# Reading an antibody interface on an Xre/MbcA/ParS-like domain

## The starting complex

The target is an antitoxin Xre/MbcA/ParS-like toxin-binding domain-containing protein from Betaproteobacteria, and the binder is an antibody Fv.

Target sequence: MVGSELIVQRVEGKLAKKHSIRAQAEADLLRLIEKIIQESGDAESFNASAWLKRWLAAPNPALNAATPNSYMGTKEGRSLVAGLLEKMQSGAFA

Starting Fv: VH: QVQLVQSGAEVKKPGSSVKVSCKASGGTFSYLVISWVRQAPGQGLEWMGWIISVSGKTNYAQKFQGRVIITADESSNTAYMELNSLKSEDTAVYYCAKLRPIYPNGPLGLSYPYFDIWGQGTMVTVSS VL: DIVLTQTPLSLPVSLGDQASISCRSSQSLLTSNGINLLHWYLQKPGQSPKLLIYKASKRASGVPDRFSGSGSGTDFTLKISRVEAEDLGVYFCSQTLNVTSITFGAGTKLELK

Structure prediction before any mutation:
Amino acid sequence: MVGSELIVQRVEGKLAKKHSIRAQAEADLLRLIEKIIQESGDAESFNASAWLKRWLAAPNPALNAATPNSYMGTKEGRSLVAGLLEKMQSGAFA
Amino acid sequence: QVQLVQSGAEVKKPGSSVKVSCKASGGTFSYLVISWVRQAPGQGLEWMGWIISVSGKTNYAQKFQGRVIITADESSNTAYMELNSLKSEDTAVYYCAKLRPIYPNGPLGLSYPYFDIWGQGTMVTVSS
Amino acid sequence: DIVLTQTPLSLPVSLGDQASISCRSSQSLLTSNGINLLHWYLQKPGQSPKLLIYKASKRASGVPDRFSGSGSGTDFTLKISRVEAEDLGVYFCSQTLNVTSITFGAGTKLELK
């Protein structure tokens, strides 16, 4: 195995790990919104996956108009985004 | 499924206050909107107000503005309703009930509330 | 405030009868999305109210299909196709169109003749 092949394999491994962490974080957020809607929402015609995709991509006032997606690259950002989702009932009846 | 368990019956004198508790279990307290509804003996139901557990935001029925205080304590999963300056006409069973809303911020921000779970009720008797 | 008028206030029945209860609203309860924010609760003797029908016509979990809700706008009806002993009690309609002034009908007592 030539040294350049070992370097490429190492870079590909690190990229795959980052994609896996991001995919797991998004799956966790999906489970979170499903739990919130199951407990306190109206689940009948709610598409949690489609809603979450739109919510992650939309500017958010609590993030000074940044998107939740822009925070998903770090552990601290993912925790912040999960916290926003946990608190979405705070806007009830607003 | 969420369950709501209320504190026991109380006997109060006119001019005093009462504080009724509503402990939630079987769900996530911060996802709850807790409402209070009373029923005088032989009478119908009367909405008093609600609280959004996670923020502490309240809304009170006009009739009870200035006399009712609704609070939530996340550490104990308990909502409270305090009614001040009690009169004999405040004699009633007081219920807590869960409002069921959808409030996703953004393009799905629809809310169609109704009471899905009720506590067992707390009798408050106001007499001299 | 949105006033809900229930009729009749007392409905004597024999077991197995069909029963019909009306709730009339002083304002339309129909949202722009086509949802009627009118709900029905049953309070059995000595118990707290329990959700029966929500959004005019949707049965709550565990509610038998002999209960049906209908109506739109200002006029709503709850029907019981075959009254059973466990159906006895007081039926309340309620509106949540105005979440800052939630109101109830006066109740209809379903009782044995």

All structures and effects here come from comparing computed models, and none is measured. Numbering is sequential along each chain, not by an antibody scheme. Binder residues are marked HC (heavy chain) or LC (light chain); unmarked residues belong to the target.

CDR-H1 lies against the helix carrying K35, I36 and E39, and CDR-H2 sits beside S90. The long CDR-H3 reaches W51 and M88, while LC lysines form salt bridges with D42 and E44. Both chains surround F93, near the C-terminus. Each mutant is compared with its parent, the best design so far.

## The S40–D42 turn and the S90 edge

HC P101->K replaces a CDR-H3 proline that only grazes S40, G41 and D42. When it is introduced, predicted binding improves, and the mutant becomes the parent. HC K101 makes backbone-to-backbone hydrogen bonds with S40 and D42, bonds to the Q89 backbone and rests against F93. Proline lacks a backbone NH, so freeing the main chain probably helps. The pose also shifts, bringing HC P107 onto F46 and M88.

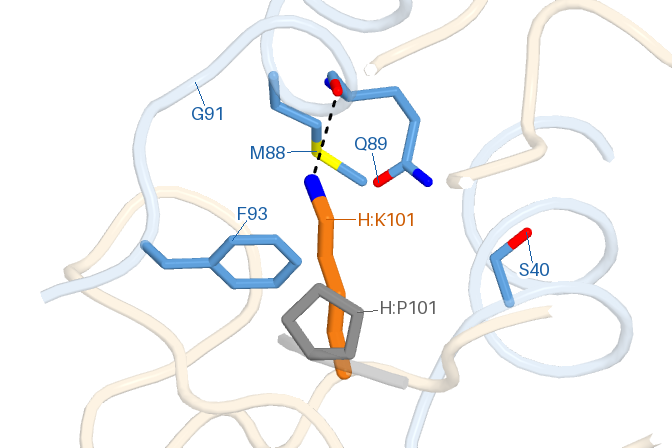
HC P101->K near target S40, Q89 and F93, with the old side chain gray, the new one orange and target residues blue. Each close-up shows one of several predicted models, with close polar atoms joined by dashes; the discussion ignores those that don't recur across predictions.

HC S55->N alters a CDR-H2 serine that brushes S90. The mutant is predicted to be neither a stronger nor a weaker binder, and the parent stays. The asparagine finds no lasting contact, suggesting that this position contributes little here.

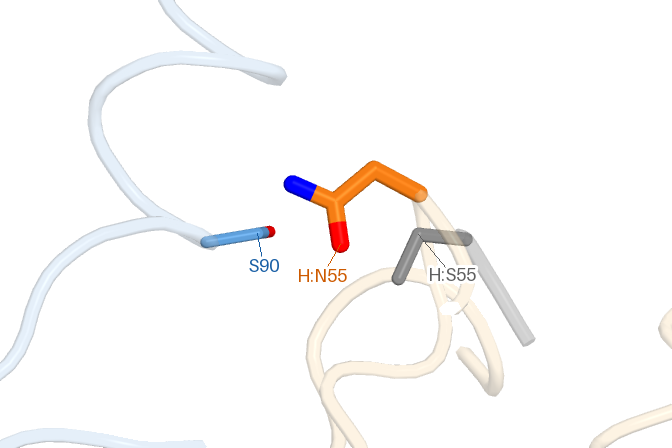
HC S55->N beside target S90.

## The helix end around E39

HC T28->A changes a CDR-H1 threonine that hydrogen-bonds to E39 through both backbone and side chain. In this mutant, the modelled association is far weaker than in the parent, with no reliable placement of the antibody. Alanine has no hydroxyl to offer the carboxylate, so that bond may be an anchor.

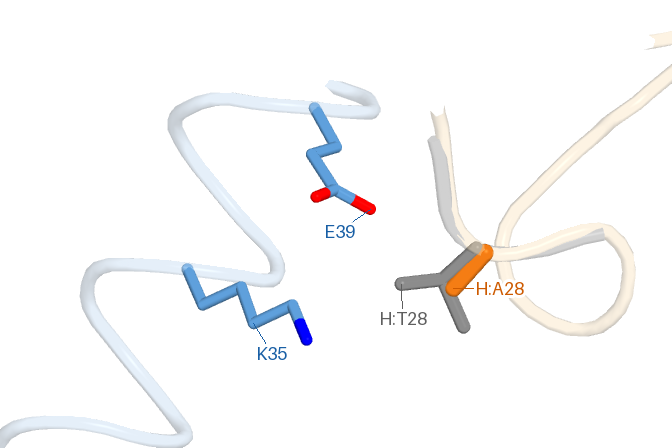
HC T28->A near target K35 and E39.

HC R100->D reverses the charge of a CDR-H3 arginine that bonds to the backbones of Q38 and G41. Bearing this substitution, the Fv is expected to bind much less strongly, and its position becomes uncertain. Aspartate cannot donate hydrogen bonds to backbone carbonyls, and nearby E39 and D42 probably repel it.

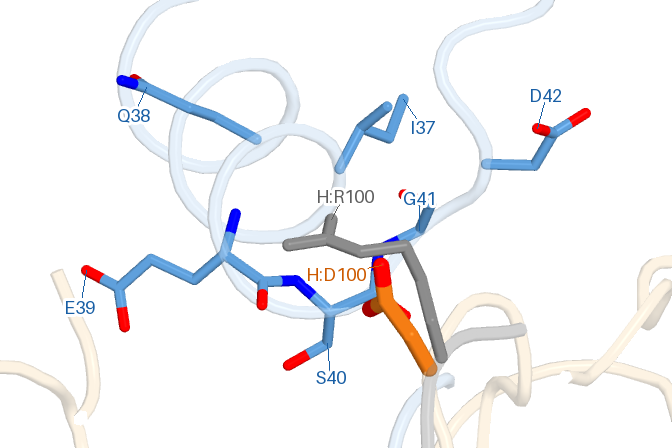
HC R100->D, laid onto the parent's pose, beside target Q38 through D42.

HC Y31->D + R100->K + Y114->I changes that arginine again, along with a tyrosine lying on K35, I36 and E39 and another that skims D42. When these enter the parent, predicted binding declines sharply. No dependable pose emerges. Trading a broad ring for a carboxylate near E39 is a plausible cause, but the mutations cannot be separated.

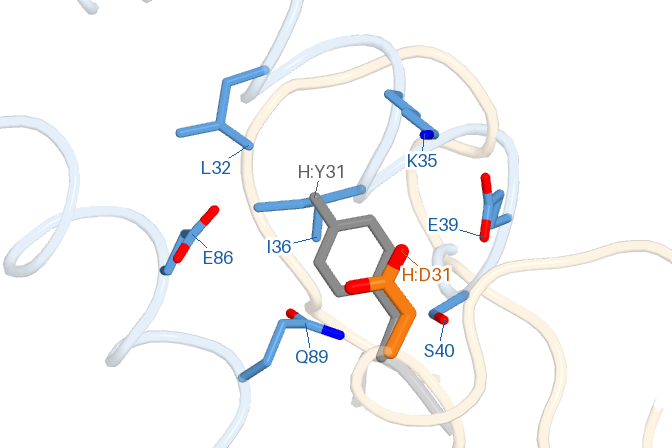
HC Y31->D, laid onto the parent's pose, near target K35, I36, E39 and E86.

## The C-terminal stretch, Q89 to A94

HC P113->I replaces a proline that sits against F93. Toward the target, this mutant is modelled as about equal to the parent, which is kept. Isoleucine also meets F93, so another modest aliphatic side chain apparently serves.

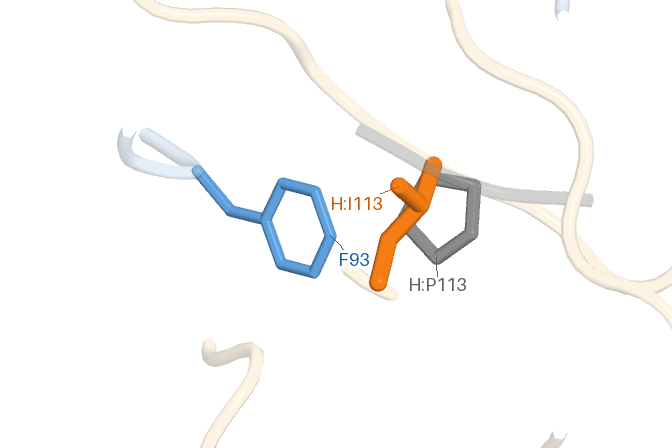
HC P113->I next to target F93.

HC V54->A + S55->N + LC N98->Q combines two CDR-H2 positions at S90 with a CDR-L3 position that has no stable contact. The computed association is stronger, and all three mutations carry forward. HC A54 now meets Q89 and HC N55 settles on S90, while LC Q98 stays clear of the target. The smaller alanine may make room for the asparagine, which was neutral alone, but no mutation can be credited individually.

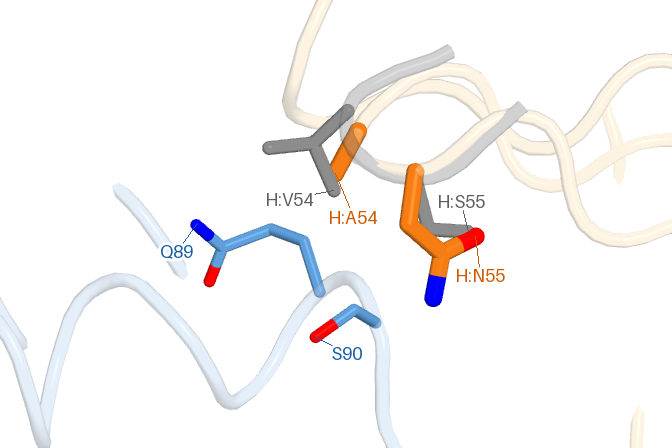
HC V54->A + S55->N beside target Q89 and S90.

HC L108->V + S111->T + Y112->H alters a leucine on W51, W55 and M88, a serine backbone-bonded to A94, and a tyrosine against A94. With these substitutions, predicted binding strength is essentially unchanged, and the parent stands. The valine loses W55, the threonine moves its backbone bond to A92 and touches F93, and the histidine hardly reaches A94. Gains and losses may cancel.

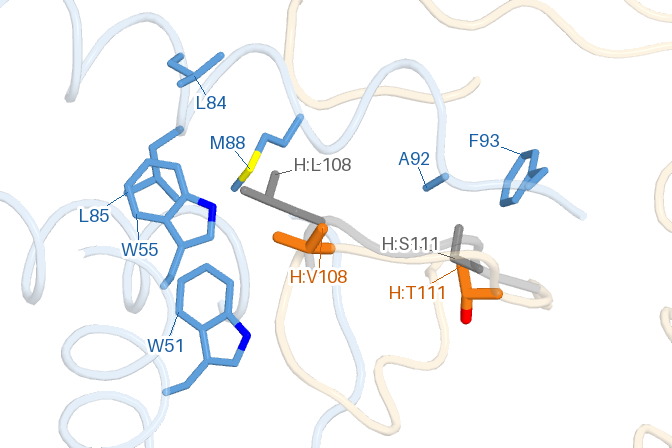
HC L108->V + S111->T near target W51, M88, A92 and F93.

LC V99->T changes a CDR-L3 valine in contact with F93. On its introduction, predicted binding holds steady, so it is not adopted. Threonine, similar in shape, keeps F93 and adds a hydrogen bond to the A94 backbone. HC Y103 meanwhile loses I37, S40 and G41, perhaps offsetting that bond.

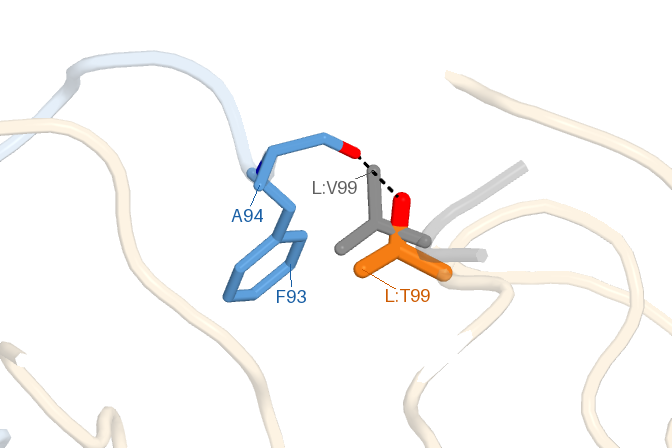
LC V99->T beside target F93 and A94.

## The E39 helix, the W51 patch and F93

HC Y31->L + K98->R + LC Y54->Q replaces the ring on K35, I36, E39 and Q89, a lysine bonded to the E39 backbone, and a framework tyrosine lightly touching D42 and E44. This mutant is predicted to be by far the weaker binder. The model cannot place it confidently. Both HC mutations disturb the E39 region, a possible explanation, though no single cause is isolated.

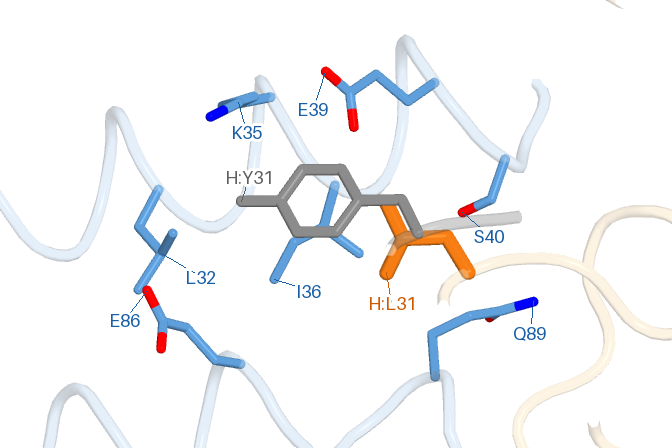
HC Y31->L near target K35, I36, E39 and Q89.

HC P107->I replaces a proline nestled among I33, I37, F46, W51 and M88. The modelled association is about as strong as in the parent, which remains in place. Isoleucine retains only W51, so the contacts do not explain the tolerance.

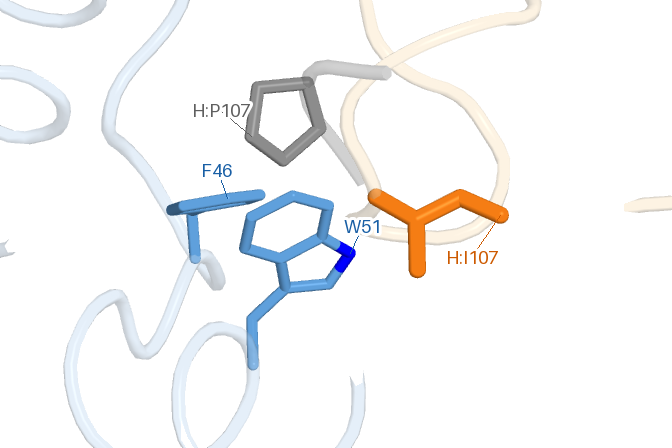
HC P107->I near target F46 and W51, with the parent laid onto the new pose.

HC P113->Y returns to the proline against F93. Carrying the tyrosine, the Fv is expected to bind less strongly, and the mutation is dropped. The ring still meets F93, but HC K101 loses that contact and HC P107 loses I37. Since isoleucine is tolerated here, the likely trouble is bulk that displaces the loop.

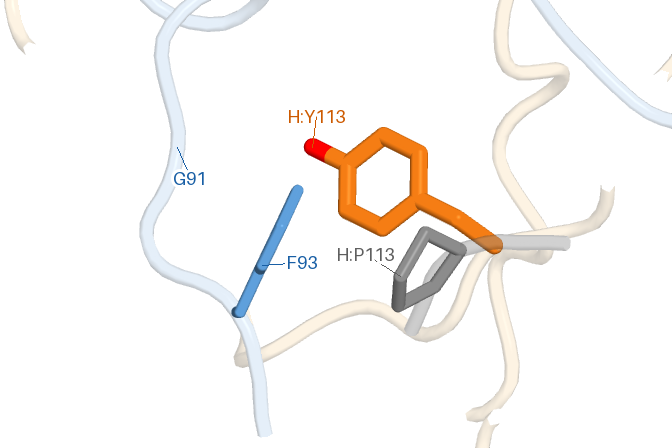
HC P113->Y near target G91 and F93.

HC L108->Q puts an amide in place of the leucine on W51, W55 and M88. Predicted binding improves, making this the new parent. Glutamine gives up W55 and M88 but both rests on W51 and hydrogen-bonds to it; LC Y54 also gains a bond to D42. Tryptophan has a polar ring NH, so an amide may suit this spot better than a purely nonpolar group.

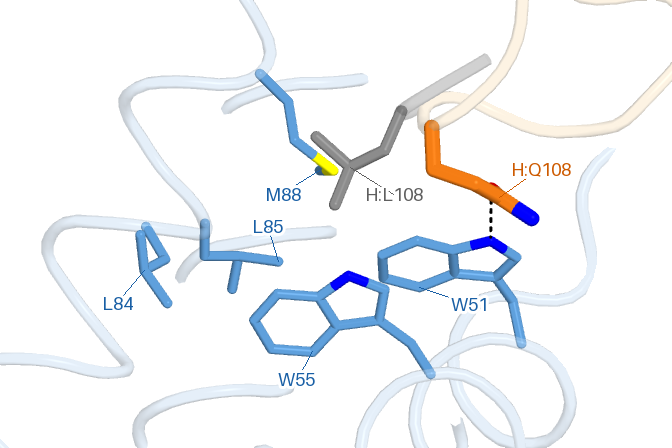
HC L108->Q near target W51, W55 and M88.

## The acidic residues and the CDR-3 loops

HC T28->G + Y31->F + LC Y54->R removes hydroxyl-bearing residues that hydrogen-bond to E39, E86 and D42, respectively. The mutant is modelled as a much weaker binder and is set aside. Glycine keeps only the backbone bond to E39, phenylalanine loses E86 and I36, and arginine forms a salt bridge with D42. That bridge evidently does not rescue the combination. The result fits the earlier sensitivity of HC T28, although the blame may be shared.

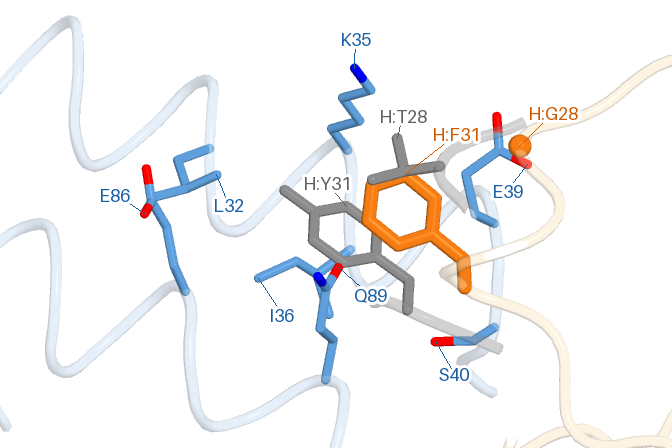
HC T28->G + Y31->F near target K35, I36, E39 and E86.

HC K57->H + LC N33->D + LC V99->T changes two residues with no persistent target contact, plus the valine on F93. The computed association is stronger than in the parent, and the set carries forward. LC T99 again touches F93 and bonds to the A94 backbone, while the other two remain off the target. Because that threonine was neutral alone in an earlier parent, the contacts leave the gain unexplained.

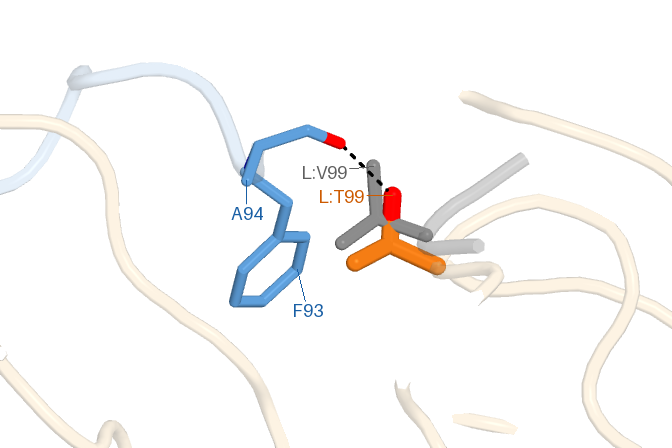
LC V99->T next to target F93 and A94.

HC P107->R + S111->Q + LC Y54->L changes the proline in the hydrophobic patch, the serine backbone-bonded to A94, and the tyrosine bonded to D42. With these substitutions, the Fv is predicted to bind far less strongly, and the parent is retained. The arginine makes no stable contact, the leucine only grazes D42, and HC Q108 loses its bond to W51, although HC Q111 keeps the A94 bond. A charged side chain probably suits this patch poorly, but it is not tested alone.

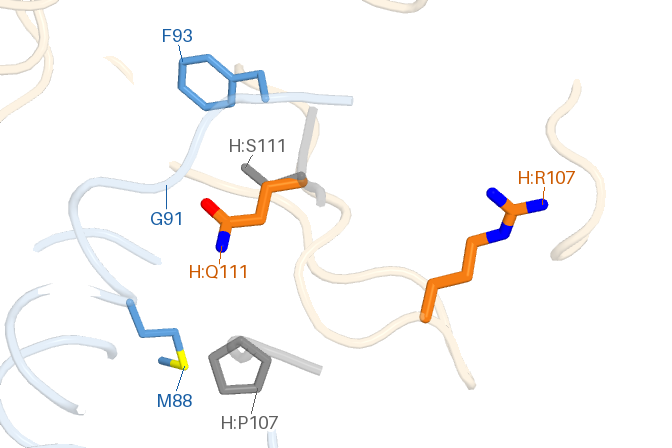
HC P107->R + S111->Q near target M88, G91 and F93, with the parent laid onto the new pose.

## What this target wants

The best design carries HC V54->A + S55->N + K57->H + P101->K + L108->Q and LC N33->D + N98->Q + V99->T. Its interface is modelled with confidence, and its predicted binding is far better than that of the starting Fv.

Final Fv: VH: QVQLVQSGAEVKKPGSSVKVSCKASGGTFSYLVISWVRQAPGQGLEWMGWIISANGHTNYAQKFQGRVIITADESSNTAYMELNSLKSEDTAVYYCAKLRKIYPNGPQGLSYPYFDIWGQGTMVTVSS VL: DIVLTQTPLSLPVSLGDQASISCRSSQSLLTSDGINLLHWYLQKPGQSPKLLIYKASKRASGVPDRFSGSGSGTDFTLKISRVEAEDLGVYFCSQTLQTTSITFGAGTKLELK

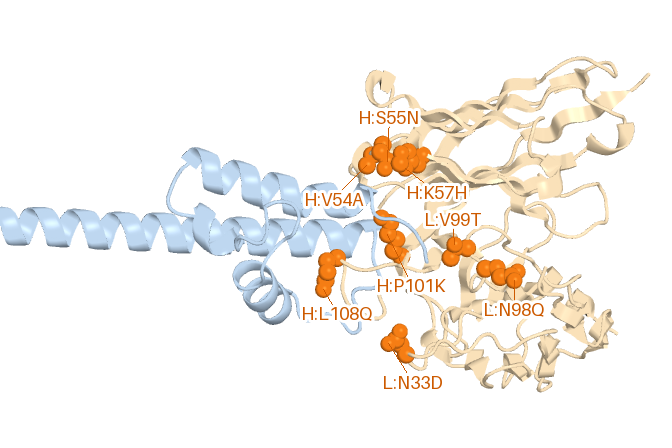
The whole final complex, with the target pale blue, the binder pale orange and side chains that differ from the start as orange spheres.

The predictions favor hydrogen-bond donors around Q38–D42: a hydroxyl at HC T28, arginine at HC R100, and HC K101 with its available backbone NH. They also support keeping HC Y31, HC K98 and LC Y54, although these are changed only in combinations.

At the W51 patch, the models favor nonpolar proline or isoleucine at HC position 107 beside the amide of HC Q108. Around F93, they favor the existing hydrophobic surround, including HC V33, HC W50 and HC L99, with a compact residue at HC position 113. The S90 edge appears more forgiving.

The changes to avoid, by these predictions, are losing the HC T28 hydroxyl, placing an acid at HC position 100, crowding F93 with tyrosine at HC position 113 and, less certainly, putting a charge at HC position 107.